Scientist: How does a nanobody grip a site that mixes greasy side chains with exposed backbone and charges of both signs? The target is a ubiquitin-like domain-containing protein from Stramenopiles.

Target sequence: MSDHEDTKAGADGEDKKQTITIRVKDQSGEETFFKVKPHTKMEKIFSAYAQRKGVPVTALRFLLDGTRIAADQTPKMLELEDQDQIDCALEQVGGC

Starting nanobody: EVQLVESGGGLVQAGGSLRLSCVASGIILRKSSTAWYRQPPGNERDWVATIVESETYYADSVKGRFTVSRDNAKNTLYLQMNSLEPEDTATYYCWDNRRRIWGQGTLVTVSS

In silico complex, binder last:
Amino acid sequence: MSDHEDTKAGADGEDKKQTITIRVKDQSGEETFFKVKPHTKMEKIFSAYAQRKGVPVTALRFLLDGTRIAADQTPKMLELEDQDQIDCALEQVGGC
Amino acid sequence: EVQLVESGGGLVQAGGSLRLSCVASGIILRKSSTAWYRQPPGNERDWVATIVESETYYADSVKGRFTVSRDNAKNTLYLQMNSLEPEDTATYYCWDNRRRIWGQGTLVTVSS
């Protein structure tokens, strides 16, 4: 598809807050896109996604390569790159 | 070939301390985001602490008790665990975000 949606030209300063696009894919395969800075807590993405889907954030879990993402981790900590995908699944009671 | 090898786990009484080590080969830890995770018995693997560049980050449950650090000359990641509680009982894993690899884990058991 188009690649124009992902690039942020004009970011200045090394290490400064240039944005990346994170793709959130649910169990149905539907993707939702979020532009965030590398130091933004993942909590912001989780809350915004849950609000958009009309569900409590506690009903959802978010995974990077099968490992749960903690809400206070950041794209920098996870070494997420532009257009990287994370998965959203229903929270399971009592374990994995 | 990339390897992460944890050590330093063991049995310790509540209130005690342990220092875990993770020696890396095949990667340069200074250039990666590296982390400690732990898996309590019967539970999923939980994030504990991360060091990236010169910054450190901690899960709320360990703040003030655990300290992550890196010795760049030895290419080794450390986790100093103080004021241990029985709830800290878990297998502790070293993780490298760049290469997406785990170590084999080291067991920490905290007795009451």
């Amino acid at each position: 598809m188009s690649d124009h949606e992902d690039t942020k030209a004009g970011a200045d300063g090394e290490d400064k807050k240039q944005t990346i696009t994170i793709r959130v894919k649910d169990q149905s395969g539907e993707e939702t896109f979020f532009k965030v800075k590398p130091h933004t807590k993942m909590e912001k993405i989780f809350s915004a996604y849950a609000q958009r889907k009309g569900v409590p954030v506690t009903a959802l879990r978010f995974l990077l390569d099968g490992t749960r993402i903690a809400a206070d981790q950041t794209p920098k900590m996870l070494e997420l790159e532009d257009q990287d995908q994370i998965d959203c699944a229903l929270e399971q009671v009592g374990g994995c | 070939e990339v390897q992460l090898v944890e050590s330093g786990g063991g049995l310790v009484q509540a209130g005690g301390s342990l220092r875990l080590s993770c020696v890396a080969s095949g990667i340069i830890l200074r250039k990666s985001s590296t982390a400690w995770y732990r898996q309590p018995p019967g539970n999923e693997r939980d994030w504990v602490a991360t060091i990236v560049e010169s910054e450190t980050y901690y899960a709320d449950s360990v703040k003030g008790r655990f300290t992550v650090s890196r010795d760049n000359a030895k290419n080794t990641l450390y986790l100093q665990m103080n004021s241990l509680e029985p709830e800290d009982t878990a297998t502790y894993y070293c993780w490298d975000n760049r290469r997406r690899i785990w170590g084999q884990g080291t067991l920490v058991t905290v007795s009451s």

Colleague: It has to cover the nonpolar atoms while finding partners for the polar ones. Numbered sequentially along each chain, without an antibody scheme, the binder's Trp47, Thr50 and Tyr57 rest against target Met77, while its Glu53 and Glu55 pair with target Lys76. All the structures, and all judgments of whether a change strengthens, weakens or preserves binding, are computed rather than measured.

Scientist: Would swapping the starting design for the S33P, E55Q mutant improve our hit?

Colleague: No, a large setback is predicted. Binder Ser33, in CDR1, hydrogen-bonds to the backbone of target Met77 and makes a backbone hydrogen bond with target Glu79. Proline has neither a hydroxyl nor a backbone NH, and glutamine at 55, in CDR2, lacks the charge for the Lys76 salt bridge. No reliable complex emerges, and either change could be responsible.

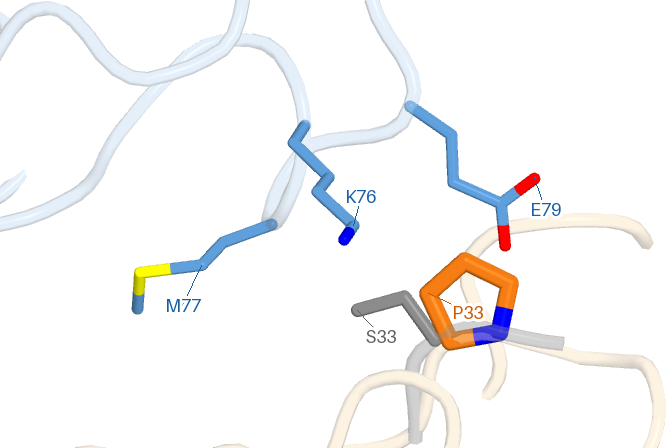
S33P overlaid on the earlier pose, with the old side chain gray, the new one orange, and target Lys76, Met77 and Glu79 blue. The close-ups each come from a single predicted structure, whose polar contacts are dashed; only those that persist from model to model count as bonds in the text.

Scientist: Is the N97W mutant worse at binding than the working design?

Colleague: Yes, it is predicted to be far worse. Binder Asn97, in CDR3, also hydrogen-bonds to the Met77 backbone, and lies against target Leu78 and Glu79. Tryptophan's double ring probably cannot fit where that small amide sits.

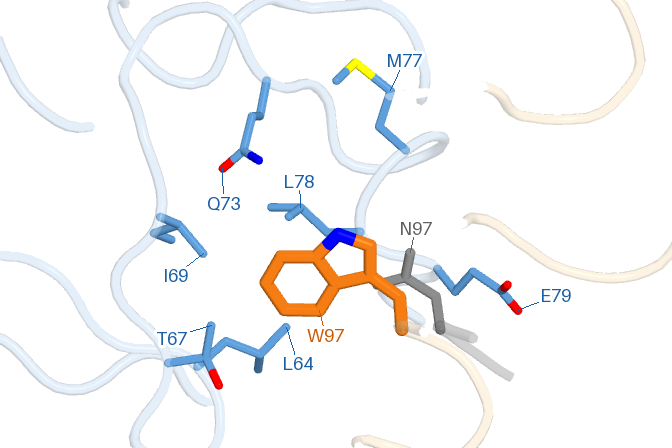
N97W with target Leu64, Met77, Leu78 and Glu79.

Scientist: Is R98P expected to increase affinity for the target?

Colleague: No, a steep decrease is expected. Binder Arg98 only grazes target Glu79, so lost contact explains little. Proline restricts the backbone and may distort CDR3 right beside Asn97.

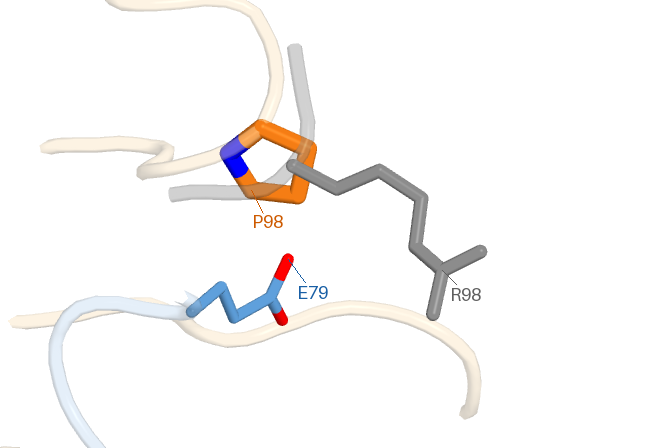
R98P beside target Glu79.

Scientist: Is T50N with E53V harmful or helpful to the complex?

Colleague: Very harmful, by the prediction. In the binder's CDR2, Thr50 touches target Met77 and Glu53 forms a salt bridge with target Lys76. Asparagine offers methionine a more polar neighbor, and valine removes a charge, but their effects cannot be separated here.

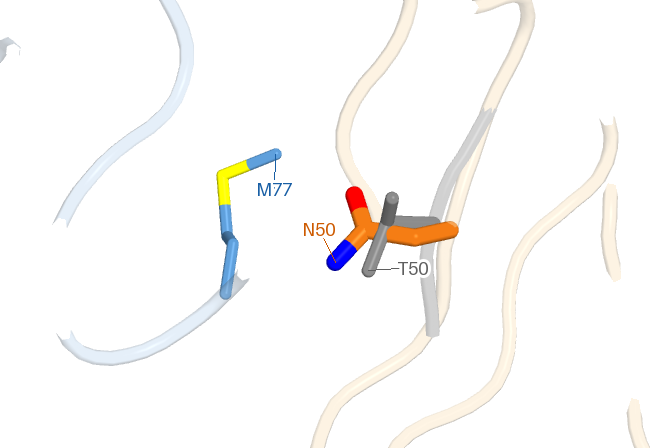
T50N overlaid on the earlier pose, beside target Met77.

Scientist: Would taking E53L on its own improve the hit?

Colleague: No, predicted binding falls sharply. Leucine cannot replace the salt bridge to target Lys76, and the mutant finds no convincing placement. That suggests the acid at 53 matters even with binder Glu55 still present.

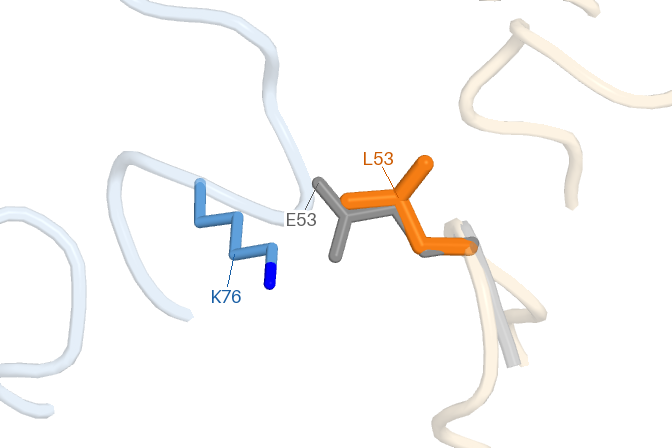
E53L on the earlier pose, beside target Lys76.

Scientist: Does the S33W, Y57R mutant bind worse than the working design?

Colleague: Yes, much worse in the model. Tryptophan replaces the hydrogen-bonding hydroxyl of Ser33 with a bulky ring, while arginine puts a charge where Tyr57, in CDR2, lies against target Met77. Either could spoil the fit around that methionine.

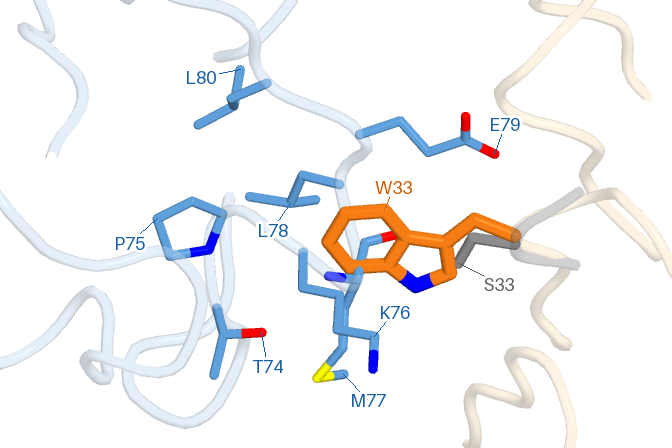
S33W on the earlier pose, along the target stretch from Thr74 to Leu80.

Scientist: Should we expect S33Y with N97Q to raise affinity?

Colleague: No, a large drop is expected. Both original side chains hydrogen-bond to the target's Met77 backbone. Glutamine keeps the amide but carries it one carbon farther out, and tyrosine holds its hydroxyl far beyond serine's. Keeping a functional group may be of little use if its reach changes.

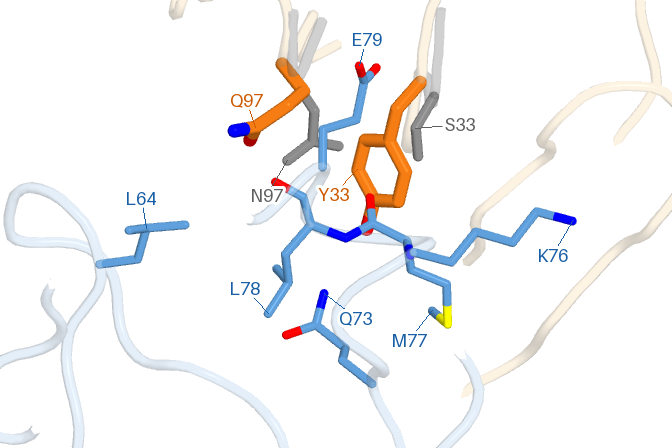
S33Y and N97Q on the earlier pose, with target Met77, Leu78 and Glu79.

Scientist: Does S33N alone harm or help the complex?

Colleague: It is predicted to harm it badly. Asparagine is polar and only modestly larger than serine, yet no dependable binding arrangement appears. I infer that the spot against target Met77 and Glu79 demands serine's small size or its exact hydrogen-bond geometry.

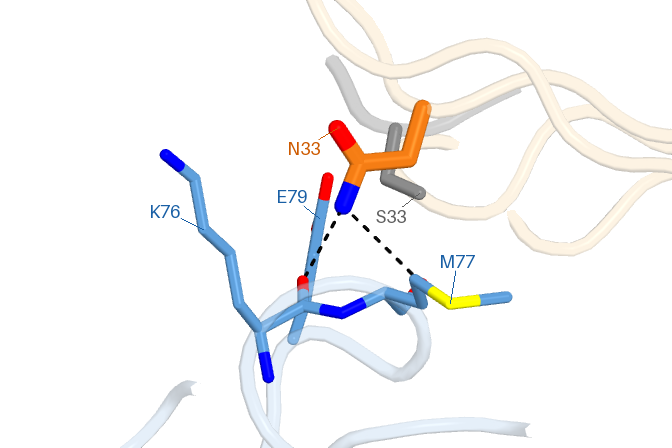
S33N with target Lys76, Met77 and Glu79.

Scientist: Would the S33N, T50R mutant improve on the working design?

Colleague: No, it is a major computed setback. Besides replacing Ser33, it puts a long, charged arginine where compact Thr50 meets target Met77. S33N is already damaging alone, so we learn only that T50R does not rescue it.

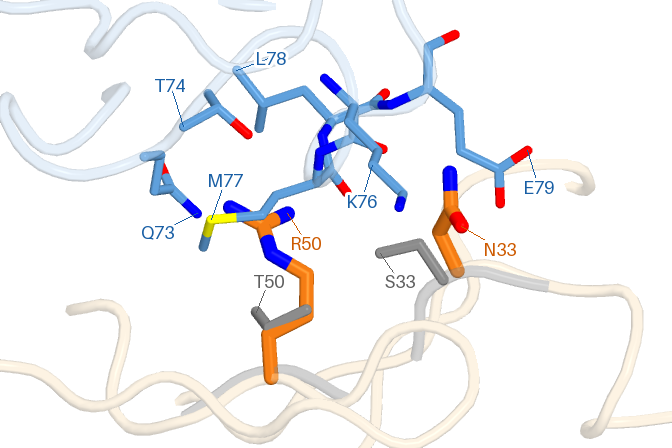
S33N and T50R on the earlier pose, with target Gln73, Lys76, Met77 and Glu79.

Scientist: Is the T34I, R98K mutant worse at binding?

Colleague: No, it is predicted to be better, and both changes enter the working design. Binder Lys98 settles against target Glu79, which arginine only brushed; perhaps the slimmer positive side chain fits more easily beside that acid. Position 34, in CDR1, has no consistent target contact before or after, though isoleucine might support the loop. Neither change can take sole credit.

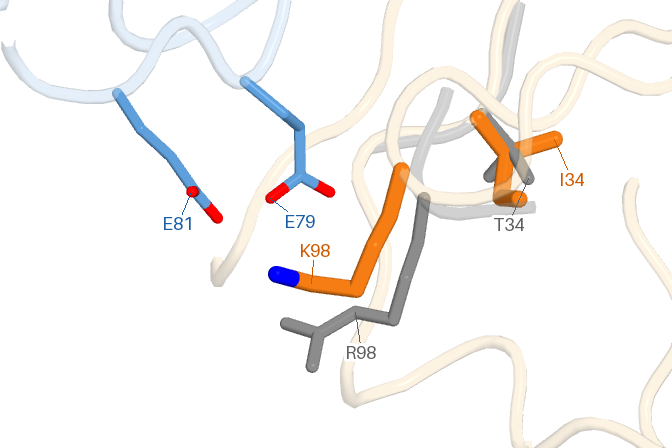
R98K and T34I with target Glu79 and Glu81.

Scientist: Is S33K expected to increase affinity?

Colleague: No, a large decrease is expected. Lysine could in principle pair with target Glu79, but it removes the serine hydroxyl that bonds to the Met77 backbone. Close fit seems to count for more here than complementary charge.

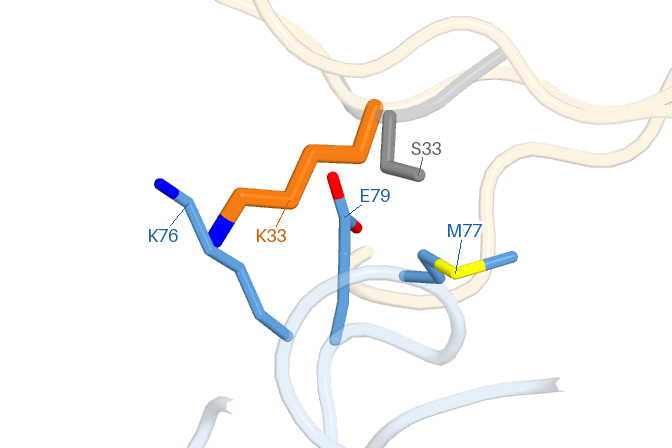
S33K with target Lys76, Met77 and Glu79.

Scientist: Is S33Y with R100W harmful or helpful?

Colleague: Strongly harmful in the prediction. In the working design, binder Arg100 of CDR3 lies against target Leu64 and forms salt bridges with target Asp65 and Asp84. Tryptophan cannot supply that charge, and tyrosine probably crowds position 33, so either could account for the loss.

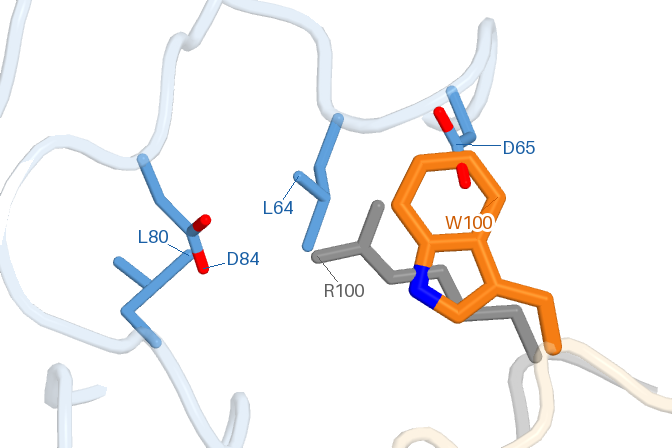
R100W on the earlier pose, with target Leu64, Asp65, Leu80 and Asp84.

Scientist: Would switching to the Y57L, N97M mutant improve our hit?

Colleague: No, the model gives a severe setback. Leucine replaces the aromatic ring against target Met77, and methionine cannot reproduce Asn97's hydrogen bond to that residue's backbone. Covering a polar backbone group without giving it a partner is costly, which may be part of the reason.

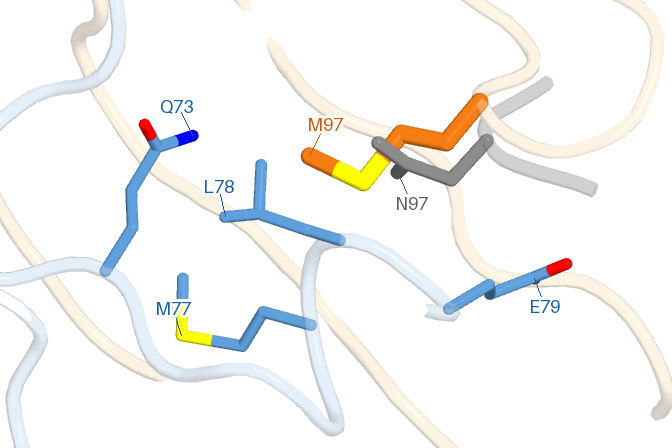
N97M with target Gln73, Met77, Leu78 and Glu79.

Scientist: Is the T50Y, V52M mutant a worse binder than the working design?

Colleague: Yes, far worse, as computed. In the binder's CDR2, Thr50 contacts target Met77 and Val52 contacts target Lys76. Both are short, branched residues, and one or both larger replacements may hold the surfaces apart.

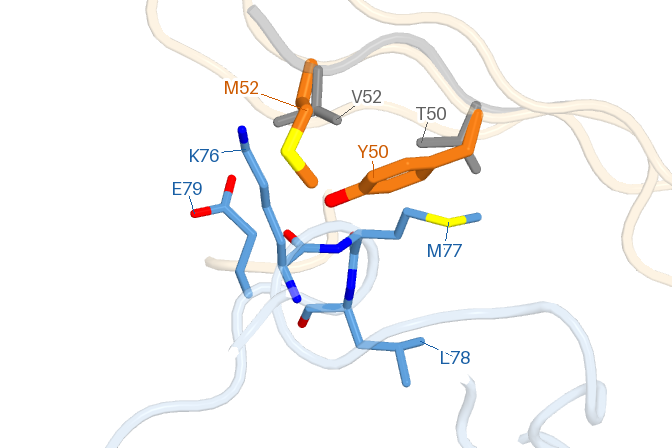
T50Y and V52M on the earlier pose, with target Lys76 through Glu79.

Scientist: Is E53D with Y57H expected to raise affinity?

Colleague: Yes, an increase is expected, and the working design takes both. Binder Asp53 keeps the salt bridge to target Lys76, although it gives up glutamate's additional packing there. His57 maintains the Met77 contact with a smaller aromatic ring. The same interactions from shorter side chains may fit better, but the contacts do not reveal which change helps.

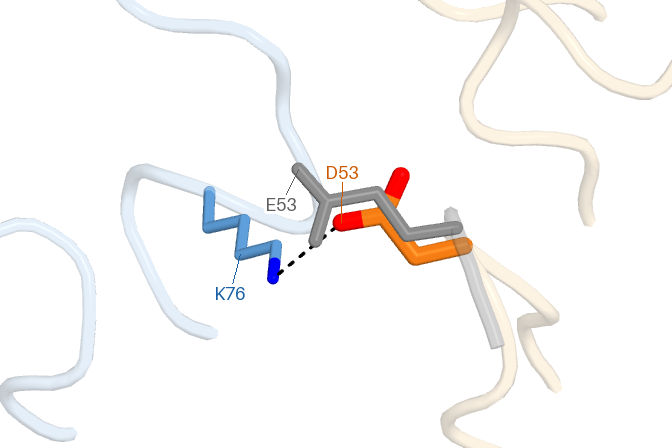
E53D beside target Lys76.

Scientist: Does S32T help or harm the complex?

Colleague: It is predicted to help, so it is carried forward. Serine and threonine at this CDR1 position both merely skim target Glu79. Elsewhere, a close approach between binder Asp96 and Glu79 disappears. Relieving that repulsion between acids could explain the gain indirectly.

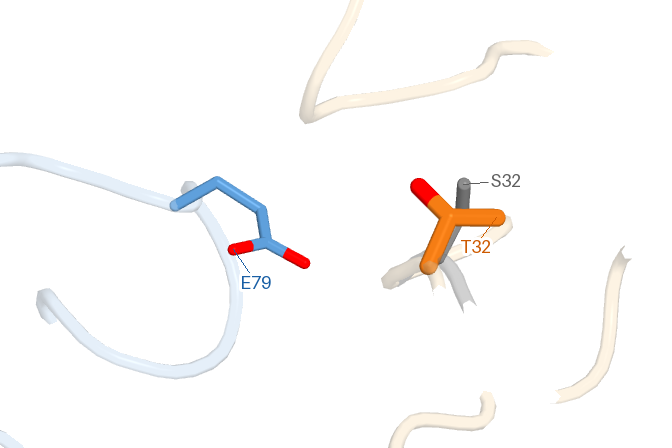
S32T beside target Glu79.

Scientist: Would adopting S33Y with V52K improve the hit?

Colleague: No, a large setback is predicted. Tyrosine again replaces the closely fitted Ser33, and lysine at 52 brings a positive charge to where valine touches target Lys76. Crowding, repulsion or both are plausible.

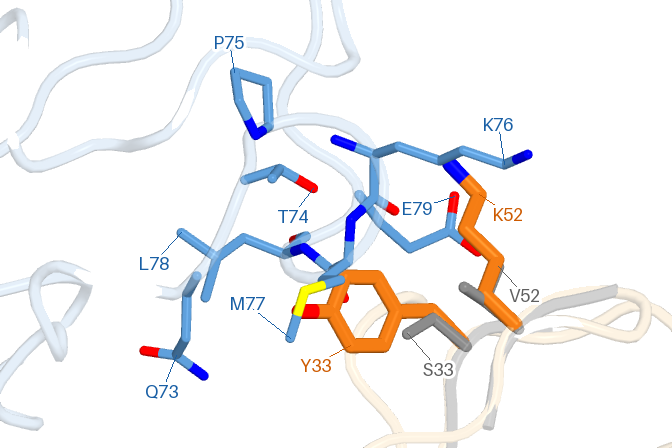
S33Y and V52K on the earlier pose, with target Lys76, Met77 and Glu79.

Scientist: Is the H57Y, K98R mutant worse at binding?

Colleague: Yes, predicted binding is far worse. Binder His57 contacts target Met77 and Lys98 contacts target Glu79, and restoring the starting residues leaves no trustworthy pose. The direction agrees with the earlier gains, but the contacts do not explain the size, since the starting design accommodates both residues.

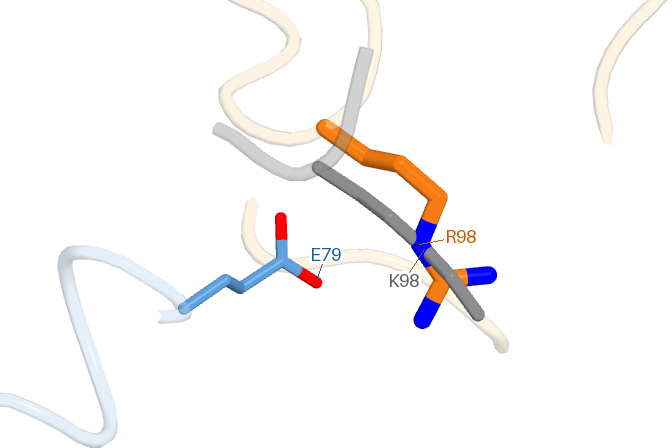
K98R beside target Glu79.

Scientist: Which design comes out best overall?

Colleague: The one carrying S32T, T34I, E53D, Y57H and R98K. It is predicted to bind far better than the start, with a confidently modelled interface.

Its sequence: EVQLVESGGGLVQAGGSLRLSCVASGIILRKTSIAWYRQPPGNERDWVATIVDSETHYADSVKGRFTVSRDNAKNTLYLQMNSLEPEDTATYYCWDNKRRIWGQGTLVTVSS

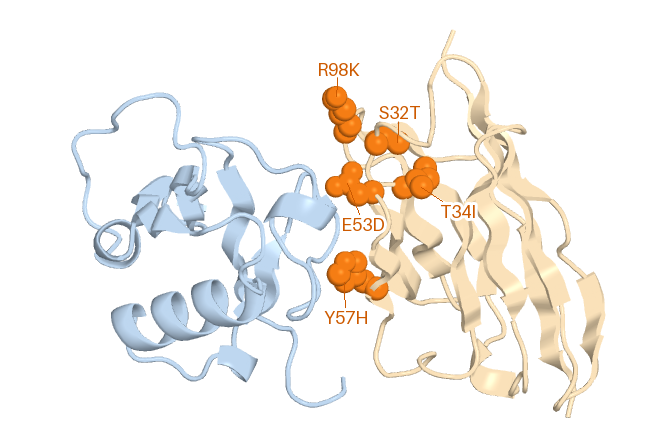
The whole final complex, with the target pale blue, the binder pale orange and the side chains that differ from the start as orange spheres.

Scientist: So what does this target want from a binder?

Colleague: The predictions favor a close fit around its stretch from Lys76 to Glu79. Small, polar Ser33 and Asn97 on the binder hydrogen-bond to the Met77 backbone, while Trp47, Thr50 and His57 surround that methionine. Target Lys76 is met by compact Val52 and acids at 53 and 55, and target Glu79 by lysine at 98, with threonine favored nearby at 32. Farther out, binder Arg100 pairs with target Asp65 and Asp84. In the framework, binder Glu44 pairs with target Arg61 and Arg68, and binder Tyr37 hydrogen-bonds to target Gln73, though no mutant tests these two.

The predictions argue most directly against larger residues at 33, tryptophan at 97, proline at 98 and a nonpolar replacement for the acid at 53. Bulk at 50 or 52 and loss of the charge at 55 or 100 also look unfavorable, but that evidence comes only from paired changes.